An exposed leucine, midway along a helical stretch of the rod shape-determining protein MreC from an unclassified candidate division NC10 bacterium, lay between the two helices of an 87-residue minibinder. Every structure and ranking described here was computed, and none was measured in an experiment.

Target sequence: MLAMNPAAGQTGSVTGTLLELIRQGKATTDRLLRENAALRAEVARLRSENAALRAGLTSRSGEALS

Starting binder: PSNDELIRALDVQTDEIESAVREVDRAARAAGGSPATQRLALSQLLPLAIKHVSFAASILRKMAELNAEEEAEEEEEARRRRRRRRR

The predicted pose of the binder on its target:
Amino acid sequence: MLAMNPAAGQTGSVTGTLLELIRQGKATTDRLLRENAALRAEVARLRSENAALRAGLTSRSGEALS
Amino acid sequence: PSNDELIRALDVQTDEIESAVREVDRAARAAGGSPATQRLALSQLLPLAIKHVSFAASILRKMAELNAEEEAEEEEEARRRRRRRRR
Repeated sequence: MLAMNPAAGQTGSVTGTLLELIRQGKATTDRLLRENAALRAEVARLRSENAALRAGLTSRSGEALS
Repeated sequence: PSNDELIRALDVQTDEIESAVREVDRAARAAGGSPATQRLALSQLLPLAIKHVSFAASILRKMAELNAEEEAEEEEEARRRRRRRRR
């Protein structure tokens, strides 16, 4: 039966390659979705930090900023 | 749909496609690997690959739509804040 595996392995080689491509495509898509979520969370955090800094500057009034 | 829902949908579809690919491979091996059997198996594998790529693309397009919706909401809120400051 071992000799039969090399002869039948052409479909198996294509199958293995296809499974790897599917996993790579899924991993890439998953990474992009997660990176997008992380970037949007970071923007939200920076906007919150900016708002807090502006509130502090407004409370001290007389700084160069409007 | 949320990004978490998109991730789960991608996981489910990927599992379904991988299972289908393995089933085609199992059937081809059981049939003995003749040239005709190999051609049939390859003809079944190609649509599965196309289905996976098409689905992943649709997931990314939906992500882009969600981003655009959030940007539009932020622009609207920024305009409302400017109007309140005019007092």

That leucine, the target's Leu33, was surrounded by binder Leu6, Ile7, Ile59 and Met63. To one side, the target offered Asp30, Thr29 and Lys26, then a hydrophobic strip of Ile22, Leu19, Leu18 and Val14. To the other lay Asn36, Arg40, Arg47 and Arg54. Each mutant was made from, and compared with, the best design so far, called the reference.

## Mutant 1: I7Q

Ile7, in the binder's first helix, rested against target Leu33. With glutamine there, the design ranked about the same, and the reference stayed. Gln7 still touched Leu33, so its methylene groups probably supplied enough nonpolar surface.

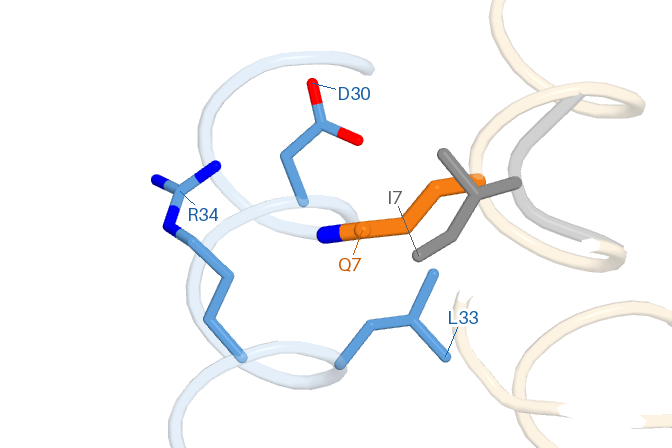
I7Q near target Asp30, Leu33 and Arg34, with the old side chain gray, the new one orange and target residues blue. These views use one predicted model apiece and draw its polar contacts as dashes; some don't hold up in repeat predictions, and the text doesn't count them.

## Mutant 2: D15A

Binder Asp15, also in the first helix, had no consistent contact with the target. The alanine mutant ranked higher and became the reference. Ala15 made no lasting contact either, although binder Glu18 now reached target Ile22. Alanine favors a helix much more than aspartate does, so the benefit may have been indirect.

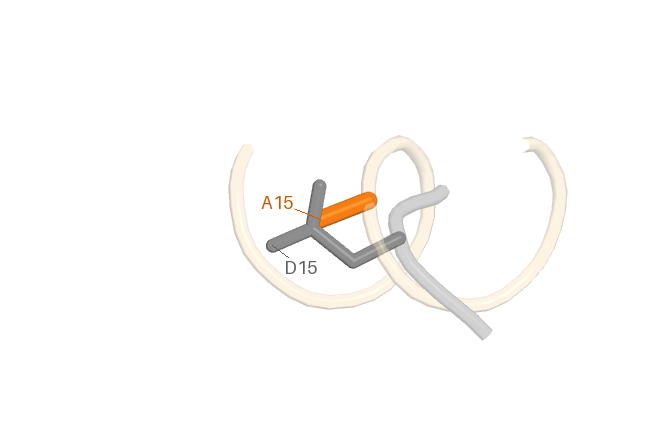
D15A, with no target residue near enough to be drawn.

## Mutant 3: N3M

Near the binder's N terminus, Asn3 hydrogen-bonded to the backbone of target Leu33 and lay against Leu33 and Ala37. Methionine ranked far lower and was discarded. The mutant could not be placed reliably on the target, so its contacts were unknown. A longer side chain unable to donate that hydrogen bond was a plausible cause.

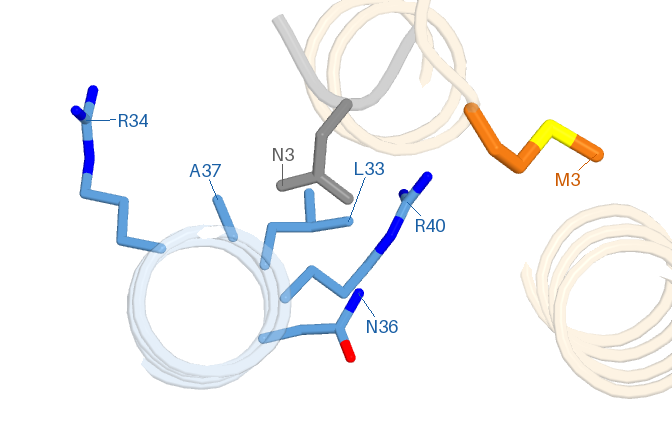
N3M overlaid on the earlier design's pose, near target Leu33, Asn36, Ala37 and Arg40.

## Mutant 4: D11N

Binder Asp11 formed a salt bridge with target Lys26 but also sat near the negative charge of target Asp30. Its neutral counterpart ranked lower, so aspartate stayed. Asn11 still hydrogen-bonded to Lys26, which suggested that the full charge pair was worth more than relief from the nearby repulsion.

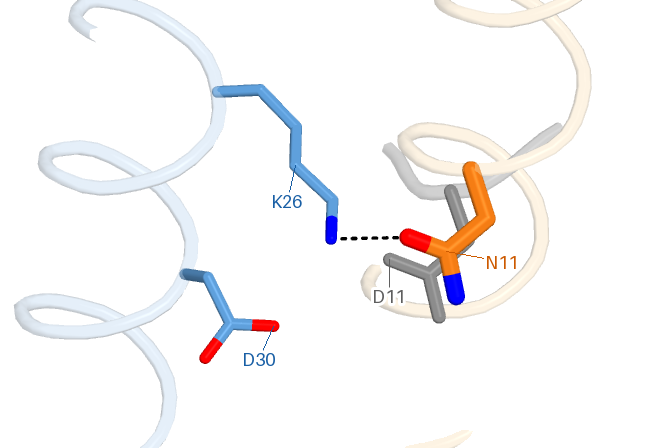
D11N beside target Lys26 and Asp30.

## Mutant 5: A41P and L45F

In the binder's second helix, Ala41 grazed target Thr11 and Leu45 sat against target Leu18. Together the replacements ranked far lower and were dropped. No trustworthy arrangement of the complex emerged. Proline could have disrupted the helix and phenylalanine could have crowded Leu18, but neither was tested alone.

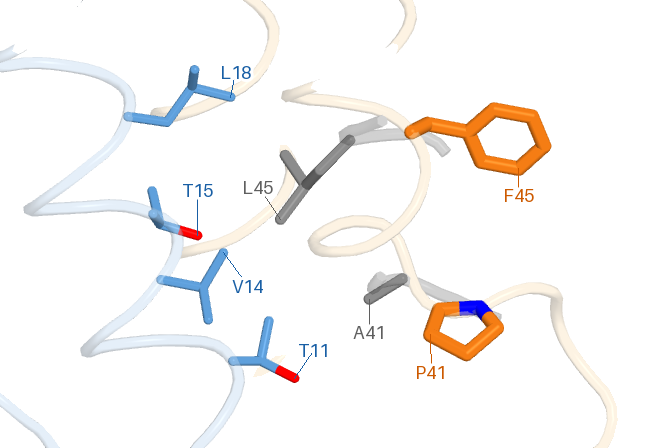
A41P and L45F overlaid on the earlier design's pose, with target Thr11, Val14, Thr15 and Leu18.

## Mutant 6: A56V and E70D

Further along the second helix, Ala56 only brushed target Thr29, while Glu70 lay along target Arg40 and formed a salt bridge with it. This mutant ranked far higher, and both replacements joined D15A in the reference.

Val56 now packed properly against Thr29, and the shorter Asp70 kept the salt bridge. Binder Asn3 gained a hydrogen bond to Arg40, and binder Arg22 and Gln38 reached target Leu19 and Ala7, respectively. Some packing was lost, between binder Asn3, Ile17 and Ile59 and target Leu33, Ile22 and Thr29, in that order. Valine may have filled a gap, and aspartate may have held Arg40 nearer Asn3, but the credit could not be divided.

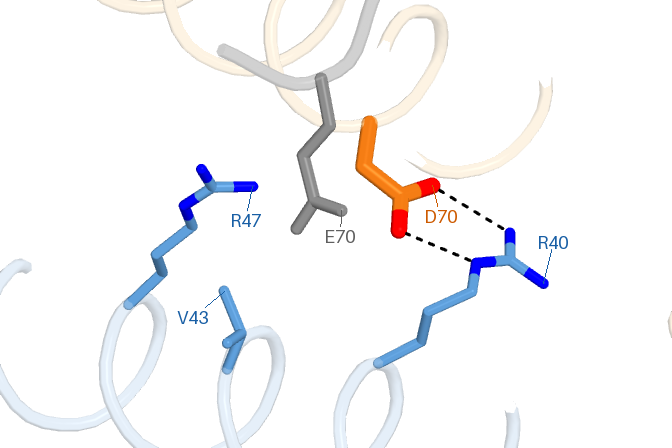
E70D with target Arg40, Val43 and Arg47.

## Mutant 7: L42I and L66Q

Binder Leu42 touched target Val14, and binder Leu66 leaned on target Arg40. The double mutant ranked lower and was not kept. Ile42 had no stable target contact, perhaps because its earlier branch point changed its reach. Gln66 stayed against Arg40 and hydrogen-bonded to it, but binder Asn3 lost its bonds to target Asn36 and Arg40. Either site could have caused the decline.

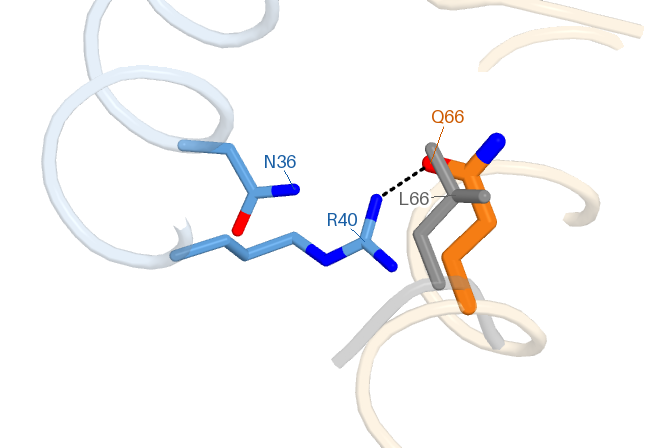
L66Q next to target Asn36 and Arg40.

## Mutant 8: I7W and R81E

Binder Ile7 now contacted target Leu33 and Arg34, while Arg81, near the binder's C terminus, sat close to the similarly charged target Arg54. Replacing both left the design ranked far lower, and the reference stood. Trp7 hydrogen-bonded to target Asp30 and lay against Asp30 and Arg34, but no longer covered Leu33. Glu81 found no steady partner. The lost leucine contact was a likely cost, though the charge reversal may also have mattered.

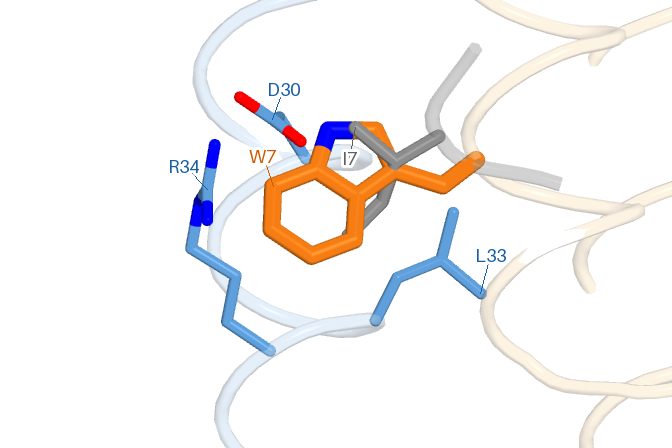
I7W among target Asp30, Leu33 and Arg34.

## Mutant 9: H52F

His52, in the binder's second helix, rested on target Ile22. Phenylalanine left the ranking essentially unchanged and was not adopted. The new ring touched both Ile22 and target Gly25, while binder Gln38 lost contact with target Ala7. Extra hydrophobicity here apparently brought little net benefit.

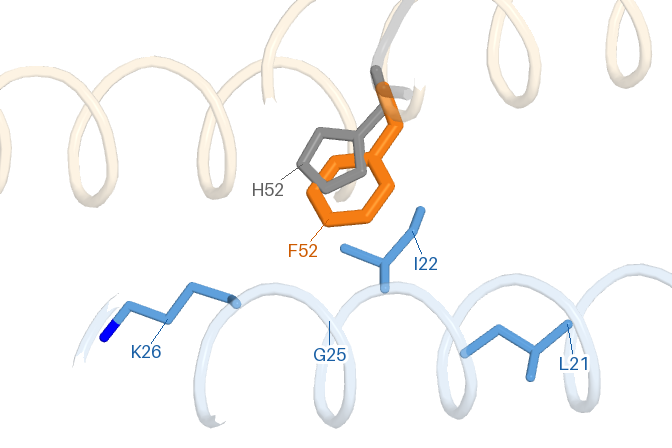
H52F facing target Leu21, Ile22, Gly25 and Lys26.

## Mutant 10: R84H

Arg84, in the binder's arginine-rich end, had no regular partner on the target. The mutant ranked about level with the reference, which was retained. His84 was equally uninvolved, as expected for a position outside the interface.

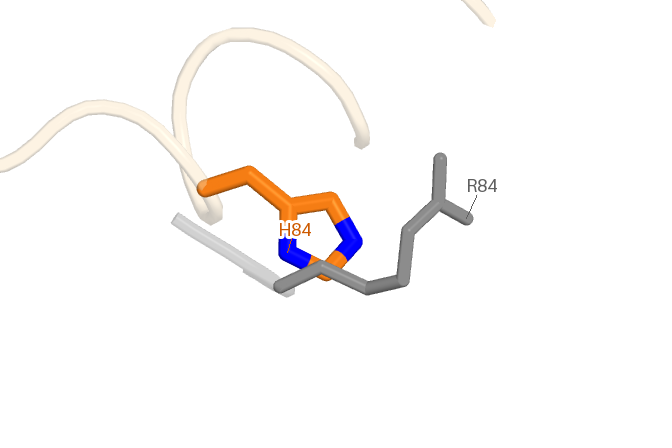
R84H, with no target residue within drawing distance.

## Mutant 11: N3S and H52N

Binder Asn3 hydrogen-bonded to target Asn36, Arg40 and the Leu33 backbone, and also touched Ala37; binder His52 met target Ile22. This pair ranked neither clearly higher nor lower and was not carried forward. Ser3 kept only the bond to Arg40, Asn52 still met Ile22, and binder Arg22 came near the like-charged target Arg23. The backbone bond therefore seemed dispensable in this design, and methionine's earlier trouble may have come from its size or nonpolar character.

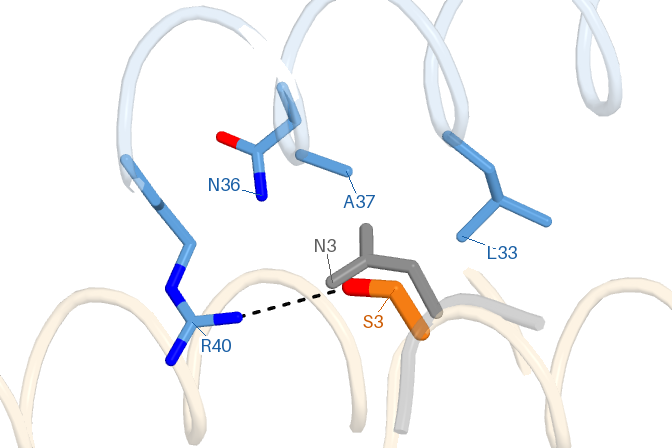
N3S with target Leu33, Asn36, Ala37 and Arg40.

## Mutant 12: V21W and N67Q

Val21, in the binder's first helix, nestled against target Leu18 and Leu19, and Asn67, in the second, hydrogen-bonded to target Asn36. The mutant ranked far lower and was rejected. Its position on the target was too uncertain to read contacts from. Tryptophan was probably too large for valine's space, although lengthening the amide at 67 may have contributed.

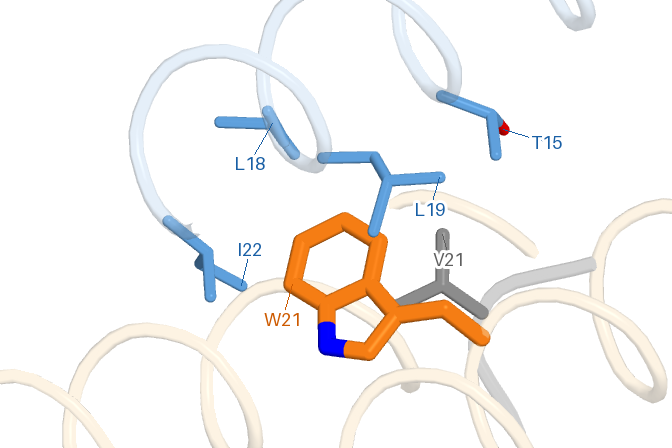
V21W near target Thr15, Leu18, Leu19 and Ile22.

## Mutant 13: Q38E

Early in the binder's second helix, Gln38 touched target Ala7 and hydrogen-bonded to target Thr11. Glutamate ranked much the same, so glutamine remained. Glu38 bonded to both the side chain and backbone of Thr11, and binder Ala41 and Leu42 gained packing on target Thr11 and Gln10. The added contacts did not explain why the ranking stood still.

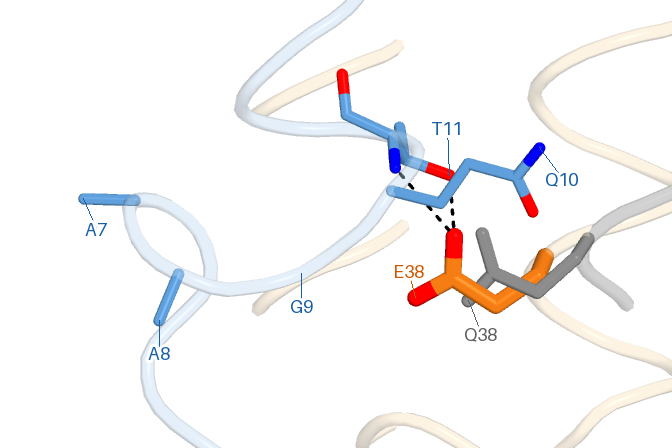
Q38E alongside the target stretch from Ala7 to Thr11.

## Mutant 14: L10K and L66Y

Binder Leu10 lay across target Lys26, Thr29 and Asp30, and binder Leu66 against target Arg40. The combination ranked far lower and was set aside. Lys10 packed against Thr29, Asp30 and Leu33 and formed a salt bridge with Asp30, but brought its positive charge near Lys26. Tyr66 still touched Arg40, yet binder Asn3 lost its bonds to target Asn36 and Arg40, and binder Ile7 left target Arg34. Repulsion, the cost of burying a charge and the disturbed hydrogen bonds were all possible causes.

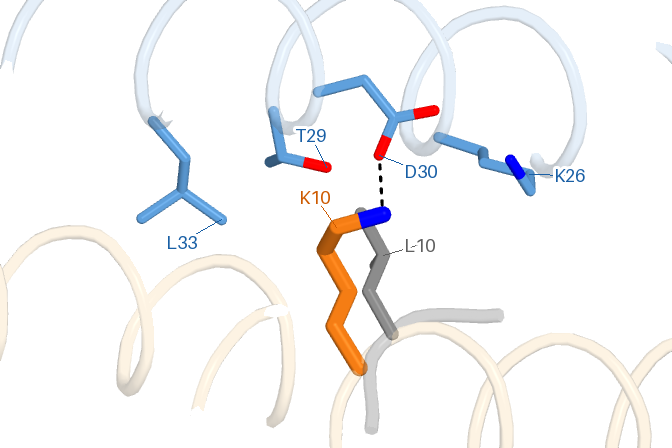
L10K amid target Lys26, Thr29, Asp30 and Leu33.

## Mutant 15: L60W and M63W

Binder Leu60 made glancing contact with target Thr29 and Leu32, while binder Met63 fitted against target Leu33 and Asn36. With two tryptophans the design ranked far lower, and neither was kept. Trp60 hydrogen-bonded to Thr29 and Trp63 retained methionine's partners, but binder Asn3 lost its bond to target Arg40 and binder Glu74 its packing on target Arg47. The bulky rings may have shifted the helices.

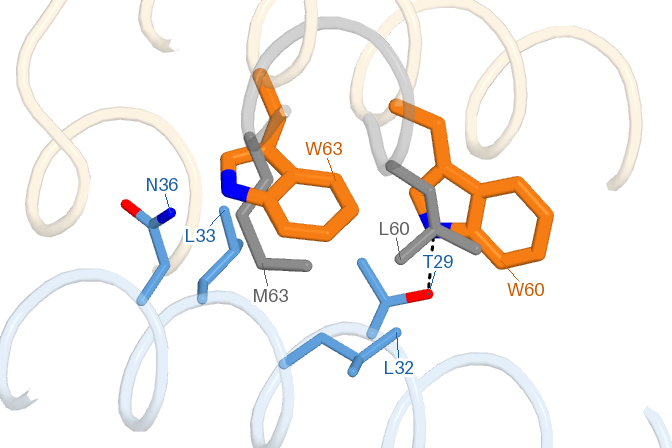
L60W and M63W opposite target Thr29, Leu32, Leu33 and Asn36.

## Mutant 16: L66R

Binder Leu66, the neighbor of target Arg40, was this time replaced alone. Arginine ranked lower, leaving leucine in place. Arg66 still lay against Arg40, putting like charges together, and binder Asn3 lost its bond to that residue. The same bond had disappeared in the mutants carrying glutamine or tyrosine at 66, so leucine may have helped to position Arg40.

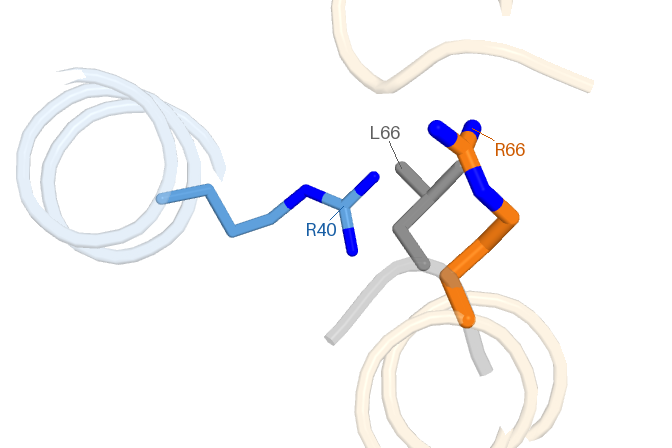
L66R beside target Arg40.

## Mutant 17: M63Y

Binder Met63 contacted target Leu33 and Asn36. Tyrosine alone was enough to rank the design far lower, and methionine stayed. Tyr63 touched the same residues, so the contacts did not account for the drop. A flexible methionine may have fitted where a rigid ring could not, which would also agree with the double tryptophan mutant.

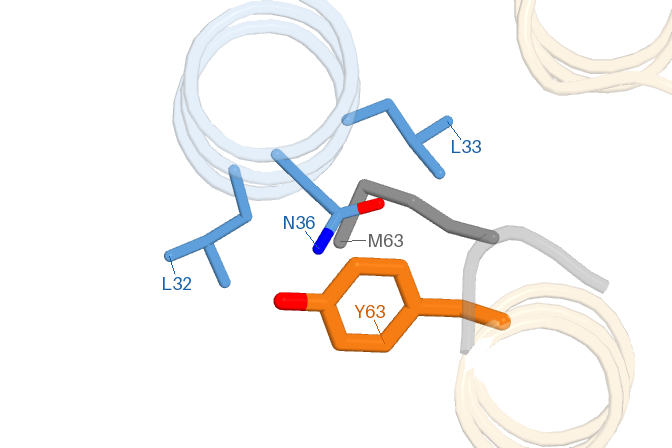
M63Y with target Leu32, Leu33 and Asn36.

## The resulting design and the target's preferences

The best design was mutant 6, which carried D15A, A56V and E70D. It ranked far higher than the starting binder, and its interface was predicted with confidence.

Final binder: PSNDELIRALDVQTAEIESAVREVDRAARAAGGSPATQRLALSQLLPLAIKHVSFVASILRKMAELNAEDEAEEEEEARRRRRRRRR

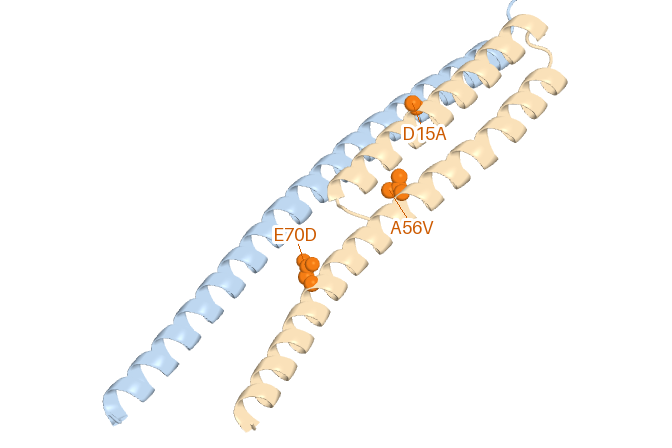
The whole final complex, with the target pale blue, the binder pale orange and the side chains changed from the start as orange spheres.

The predictions favored a binder that covered the target helix with moderately sized nonpolar side chains. Binder Leu6, Ile7, Ile59 and Met63 enclosed target Leu33, binder Leu10 and Val56 met target Thr29, and binder Val21, Leu42, Leu45 and Ala49 covered the target strip from Val14 to Leu19.

Around that core, they favored an acid at binder position 11 for target Lys26. Target Arg40 was best served by a small polar residue at 3, leucine at 66 and an acid at 70, where aspartate was tested only together with Val56. Alanine was preferred to aspartate at 15, away from the interface, while positions 38, 52 and 84 tolerated the replacements tried, and position 7 accepted glutamine.

The clearest things to avoid, according to the predictions, were methionine at 3, loss of the charge at 11, an aromatic ring at 63 and a positive charge at 66. Large rings at 7, 21, 45 and 60, lysine at 10, proline at 41 and isoleucine at 42 were also suspect, though each appeared only in a double mutant.